Substitutions in a Minibinder Against an ArsR Family Regulator

A tyrosine on a β-strand marked the binding site on this target, an ArsR family transcriptional regulator. Around it lay isoleucine, leucine and alanine side chains, bordered by lysines and arginines. The binder was a miniprotein of 65 residues that faced the site with two helices.

Target sequence: MTKKINNLIVEISNILGISATGRLILSSLVETKKRLSVPEITAEIKRSERSVRAQLKILTKLELVKKEIMITKEGRLAYQYFVPRIDGLAKSVKKEMIRRLRRLEMYMKGIGGR

Starting binder: QPEEVDADDREELEEDAKILFEKADEEYMKNAKSKGSSPKPAERYRRKIYKAYQQLKREVREARQ

This is the structural model for those sequences.
């Protein structure tokens, strides 16, 4: 993983308040450049499966990570996770920050309208 | 709670898997109609998904007990 990409992931994590586990997941998915299942991510970053699952839900909701169904080696269905495109991360961050700003404006309007 | 979190995750996966199988089945049936037979890779893919989907459905049912 290049220094520029690592700096980007750190900056995204700081801006959005992403946990250390979430940052490690992002770094792992970007570095591997392939799709990973929950057990594979958990093994890579040495965090609990519960923490990994919780952070993957957050990252997916923020559109920083995508999931797709795959058939495992054991013949079972499971999700795999990946970062769709690096250039798309900035768009996802911008979208989320606009959403947060609009929500703040809604709260401020309610205060002002008293 | 691992069971509640696991149960919700498995239900979501089952719903997505049903859609995946239905799409694979539709493609198989479309090809069988137009060509008289479905391509071998598509038939193999459909069977793998079907087996995996049936196993997942059983696991979800058992987890609810």
């Amino acid at each position: 993983m290049t220094k520029k990409i690592n700096n980007l992931i750190v900056e995204i994590s700081n801006i959005l308040g992403i946990s250390a586990t979430g940052r490690l997941i992002l770094s792992s998915l970007v570095e591997t450049k392939k799709r990973l299942s929950v057990p594979e991510i958990t093994a890579e970053i040495k965090r609990s499966e519960r923490s990994v699952r919780a952070q993957l839900k957050i990252l997916t909701k923020l559109e920083l990570v995508k999931k797709e169904i795959m058939i495992t080696k054991e013949g079972r269905l499971a999700y795999q996770y990946f970062v769709p495109r690096i250039d798309g991360l900035a768009k996802s961050v911008k979208k989320e920050m606009i959403r947060r700003l609009r929500r703040l404006e809604m709260y401020m309007k309610g205060i002002g309208g008293r | 709670q691992p069971e509640e979190v696991d149960a919700d995750d498995r239900e979501e996966l089952e719903e997505d898997a049903k859609i995946l199988f239905e799409k694979a089945d539709e493609e198989y049936m479309k090809n069988a109609k137009s060509k008289g037979s479905s391509p071998k890779p598509a038939e193999r893919y459909r069977r793998k998904i079907y087996k995996a989907y049936q196993q997942l459905k059983r696991e979800v049912r058992e987890a609810r007990q």

Nothing was tested at the bench, and all structures and binding effects were computed. Each variant was made from the best design so far, called the template, and compared with it.

Combining D9Y, L13I, A52N and E59D sharply reduced predicted binding. In the template, Asp9 formed salt bridges with the target's Arg53 and Lys57, and Glu59 with its Arg76. Leu13 rested on target Ile69, Ala78 and Tyr79, and Ala52 on Arg76 and Leu77. The variant could not be placed reliably, so no single substitution could be blamed.

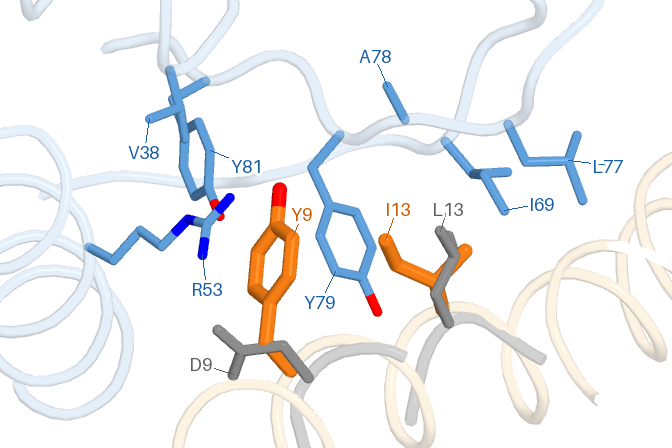
L13I and D9Y near target Arg53, Ile69 and Tyr79, with old side chains gray, new ones orange and target residues blue. Dashes in these pictures mark polar contacts in a single prediction; a bond that most other predictions lack is treated as absent in the text.

When E59T was made alone, predicted binding went down. Threonine in helix 2, short and uncharged, lost the salt bridge to target Arg76. That loss probably outweighed a new backbone hydrogen bond between the binder's Leu13 and target Tyr79.

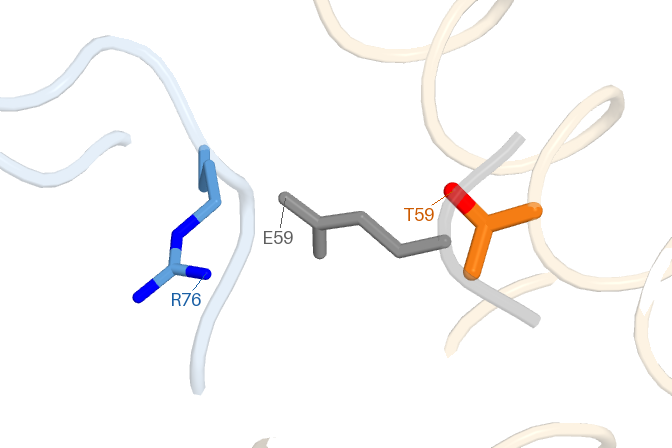
E59T beside target Arg76.

The variant with L20S and E59K lost much of its predicted affinity and had no dependable bound structure. Serine removed most of the helix 1 side chain that had covered target Ile69, while lysine put a positive charge where Glu59 had paired with target Arg76. Either could have been costly.

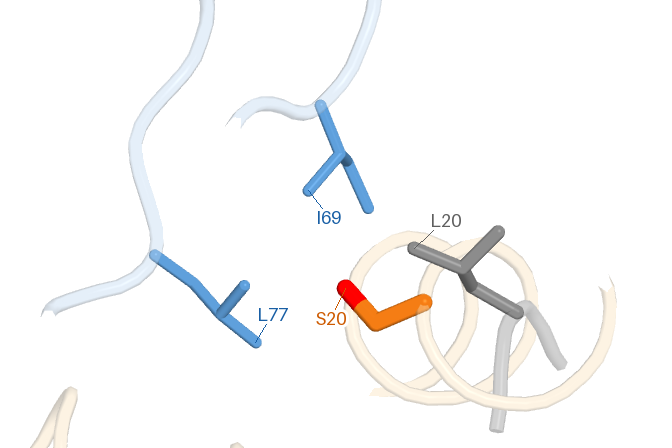
L20S, laid onto the earlier design's pose, with target Ile69 and Leu77.

L13H with E59A was a large loss for predicted binding, and its placement was uncertain. A polar ring may have suited the largely nonpolar patch at target Ile69, Ala78 and Tyr79 poorly, but alanine also gave up the pairing with target Arg76.

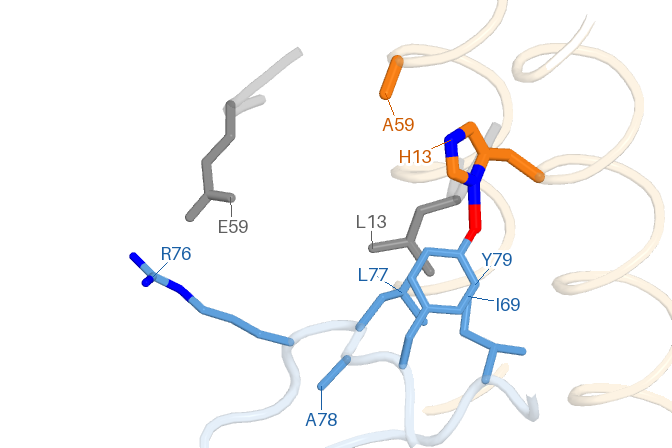
L13H and E59A near target Ile69, Arg76 and Tyr79.

Together, D16I and Q55D reduced predicted binding. Asp16 of helix 1 had lain against target Ile69 and hydrogen-bonded to Tyr79, a bond that an isoleucine side chain cannot make. Gln55 had only grazed target Arg76. Position 16 was thus the likelier cause, though no trustworthy complex was obtained.

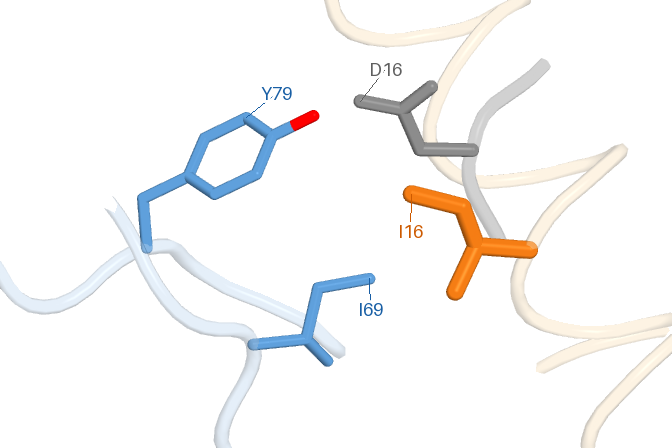
D16I beside target Ile69 and Tyr79.

With I49V in helix 2, predicted binding went up. Isoleucine and the smaller valine both merely brushed target Ile71, so the contacts did not explain the gain. This variant became the template.

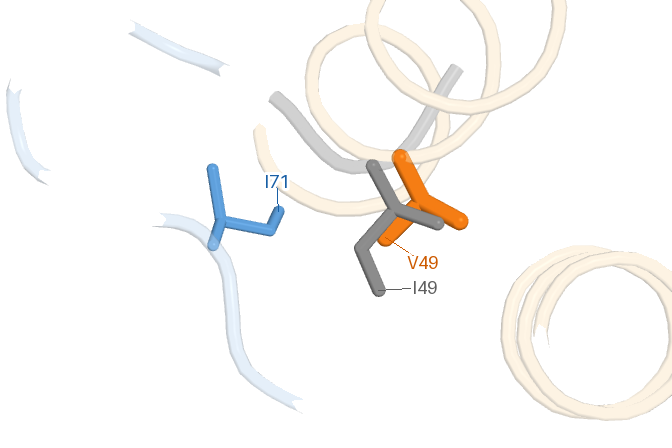
I49V near target Ile71.

The variant carrying E12D and A52K lost heavily in predicted affinity and found no convincing position on the target. Glu12 had formed a salt bridge with target Lys67 and a backbone hydrogen bond to Tyr79. The shorter aspartate may have fallen short of Lys67, while lysine replaced a methyl group beside target Leu77 with a long, charged chain.

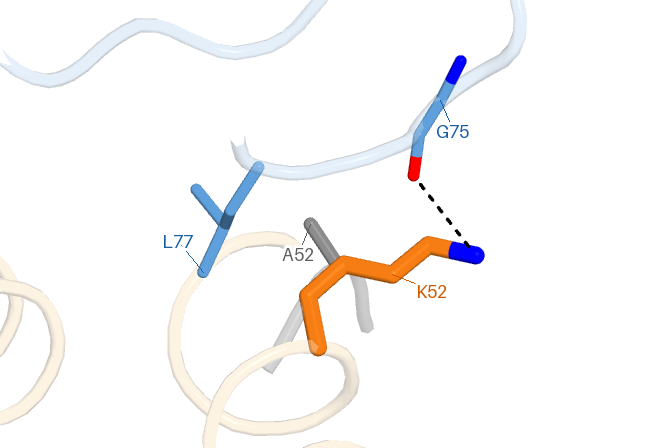
A52K beside target Gly75 and Leu77.

The set E4G, V5Y, D9E and K33A was a gain for predicted binding. In the binder's N-terminal loop, Val5 had just skimmed target Arg53, whereas Tyr5 lay against target Tyr79 and hydrogen-bonded to its backbone. Position 4 stayed in slight contact with target Arg53, Glu9 touched target Lys57 without the former salt bridge, and position 33 remained off the interface. The binder's Val49 and Leu56 also settled against target Ile71 and Leu77, respectively. The tyrosine was a plausible contributor but was not tested alone. All four substitutions entered the template.

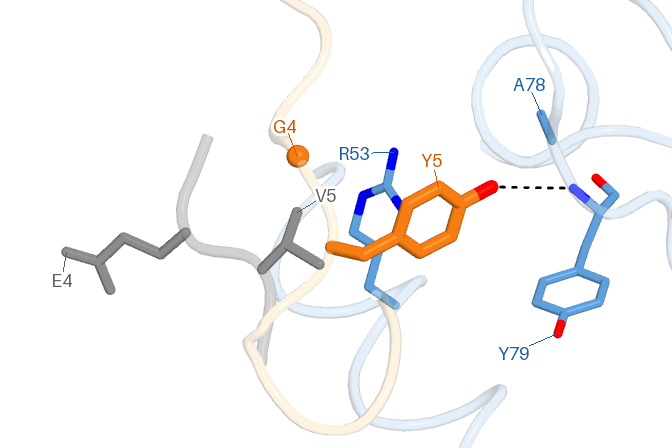
V5Y and E4G near target Arg53, Ala78 and Tyr79, with the old binder laid onto the new pose.

The pair P2F and L13A raised predicted binding. Pro2 had made no lasting contact, but Phe2 spread over target Leu77, Ala78 and Tyr79. Ala13 gave up leucine's contacts with target Ile69 and Ala78 while keeping its contact and backbone hydrogen bond with Tyr79. The smaller side chain may have made room for the ring.

The loop also rearranged. Gln1 met target Arg76, Gly4 made a backbone hydrogen bond to Arg53, and Tyr5 moved from Tyr79 to Arg53. The binder's Glu12 lost its backbone bond to target Tyr79. Both substitutions were carried forward.

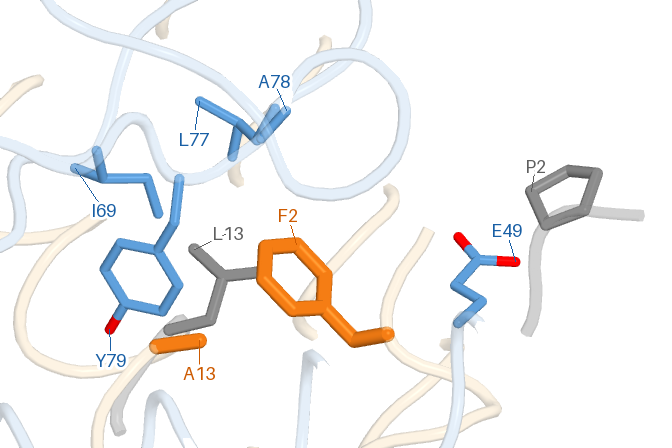
L13A and P2F with target Ile69, Leu77, Ala78 and Tyr79.

When G4F and L20D were introduced, predicted binding fell steeply and the complex could not be modelled with confidence. Glycine permits backbone angles that phenylalanine disfavors, which may have mattered for its bond to target Arg53. Aspartate brought a charge to where Leu20 had covered the nonpolar Ile69 and Met70 of the target.

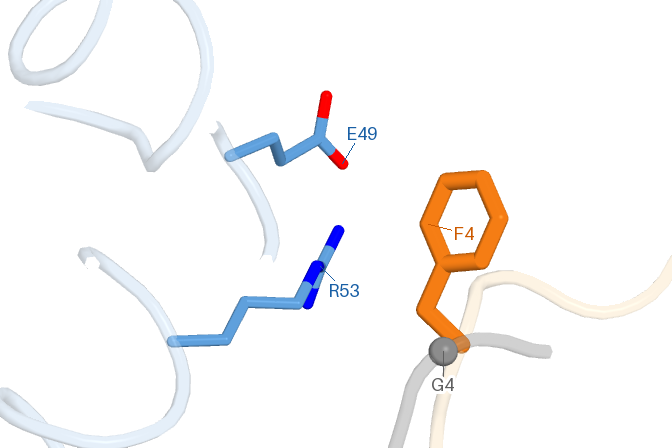
G4F near target Glu49 and Arg53.

The E26A variant roughly kept its predicted affinity. Neither side chain at this helix 1 position engaged the target, and the template was retained.

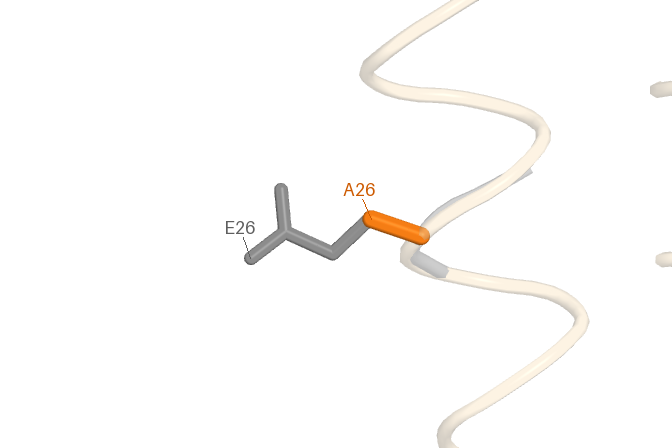
E26A, with no target residue close enough to be drawn.

Q1I with K48F was a major loss for predicted binding. Ile1 lay against target Arg76 as glutamine had. Phe48 in helix 2, like lysine, only grazed target Ile71, and it also brushed Gly75. These small differences did not account for the result.

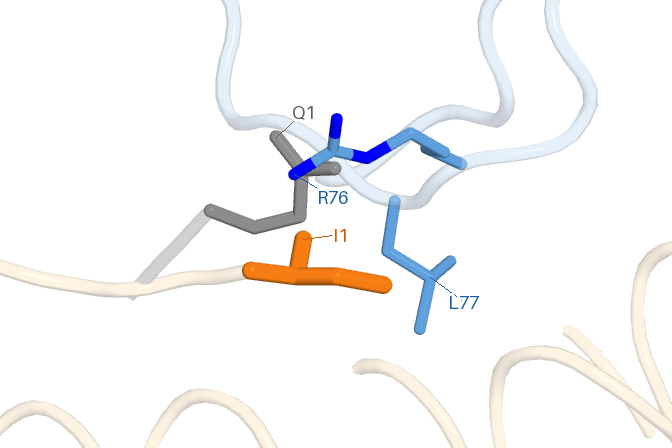
Q1I beside target Arg76 and Leu77.

Making E9R and A52N greatly reduced predicted binding. Asn52 extended alanine's contact with target Leu77 to Ile71 and Arg76, and hydrogen-bonded to the backbone of Gly75 and Leu77. Arg9, however, replaced glutamate with a positive charge near target Lys57 and Lys67. The binder's Glu3 gained a salt bridge to target Arg53, but Gln1, Gly4 and Tyr5 lost their holds on Arg76 and Arg53. Repulsion and a displaced loop probably outweighed the added bonds.

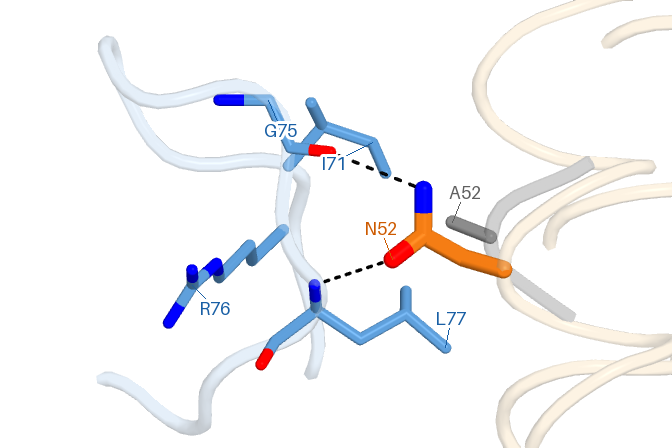
A52N among target Ile71, Gly75, Arg76 and Leu77.

With D16L, V49F, Q55D and L56W, predicted binding dropped far, leaving no reliable structure. Leucine could not supply Asp16's hydrogen bond to target Tyr79, and the large rings at 49 and 56 may have crowded target Ile71 and Leu77. Gln55 had held no stable contact. The effects could not be separated.

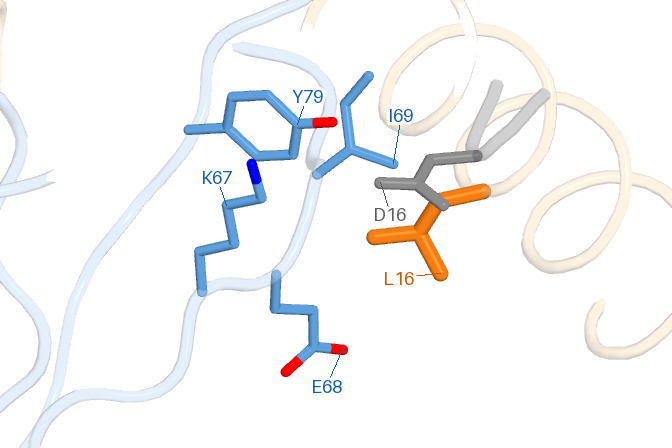
D16L, laid onto the earlier design's pose, with target Lys67, Ile69 and Tyr79.

The variant with A52L and E59Y held about the same predicted affinity and was not adopted. Leu52 reached beyond target Leu77 to Ile71 and Arg76, and the binder's Lys48 closed on Ile71. Perhaps offsetting this, Phe2 lost target Ala78 and Leu20 lost Met70. Tyr59 stayed clear of the target, but Glu59 by now only skimmed Arg76, so there was little to lose.

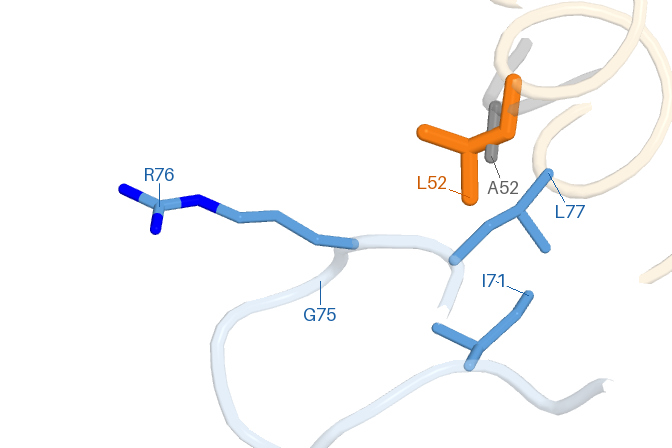
A52L among target Ile71, Arg76 and Leu77.

The combination F2P, E12D, L20Y and K48E was a loss for predicted binding. Tyr20 kept leucine's contacts and added target Ile71 and Leu77, with a hydrogen bond to the Ile71 backbone. Position 48 still only brushed that isoleucine. However, Pro2 left the strand patch held by phenylalanine for target Pro39, and Asp12 lost the salt bridge to target Lys67. The loop released target Arg53 and Arg76 as Tyr5 returned to Tyr79. These losses apparently exceeded the gains, which included Ala52 reaching target Ile71 and Arg76.

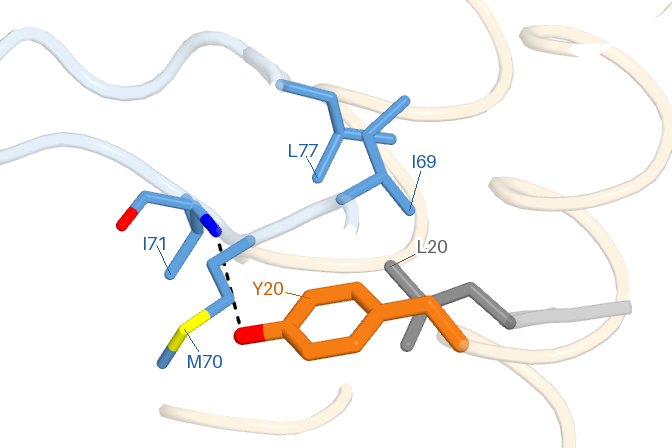
L20Y with target Ile69, Met70, Ile71 and Leu77.

The best design therefore carried P2F, E4G, V5Y, D9E, L13A, K33A and I49V. It was predicted to bind far better than the starting binder, through a confidently modelled interface.

Final binder: QFEGYDADEREEAEEDAKILFEKADEEYMKNAASKGSSPKPAERYRRKVYKAYQQLKREVREARQ

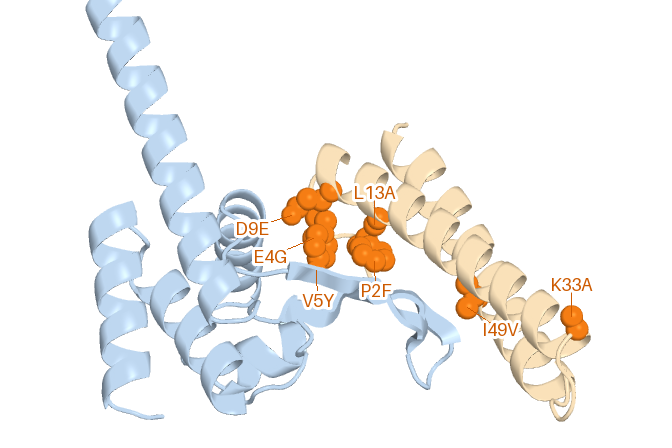
The final complex, with the target pale blue, the binder pale orange and side chains that differ from the start as orange spheres.

Overall, the predictions favored covering the target's strands with nonpolar side chains. Phe2, paired with a small Ala13, served target Leu77, Ala78 and Tyr79. Leu20 covered target Ile69 and Met70, Tyr45 met Ile71, and Ala52 and Leu56 lay against Leu77. Asp16 supplied a hydrogen bond to target Tyr79. The basic rim was matched by acids, with Asp6 and Glu9 at target Lys57 and Glu12 at Lys67. In the loop, Gly4 and Tyr5 held target Arg53, and Tyr5 also hydrogen-bonded to Tyr81.

The predictions disfavored variants with a positive charge at binder position 9, a shortened acid at 12, an aliphatic residue at 16 or a small polar one at 20, although each was tested only alongside other substitutions. Added contacts in one place brought no predicted benefit when the loop lost its grip in another.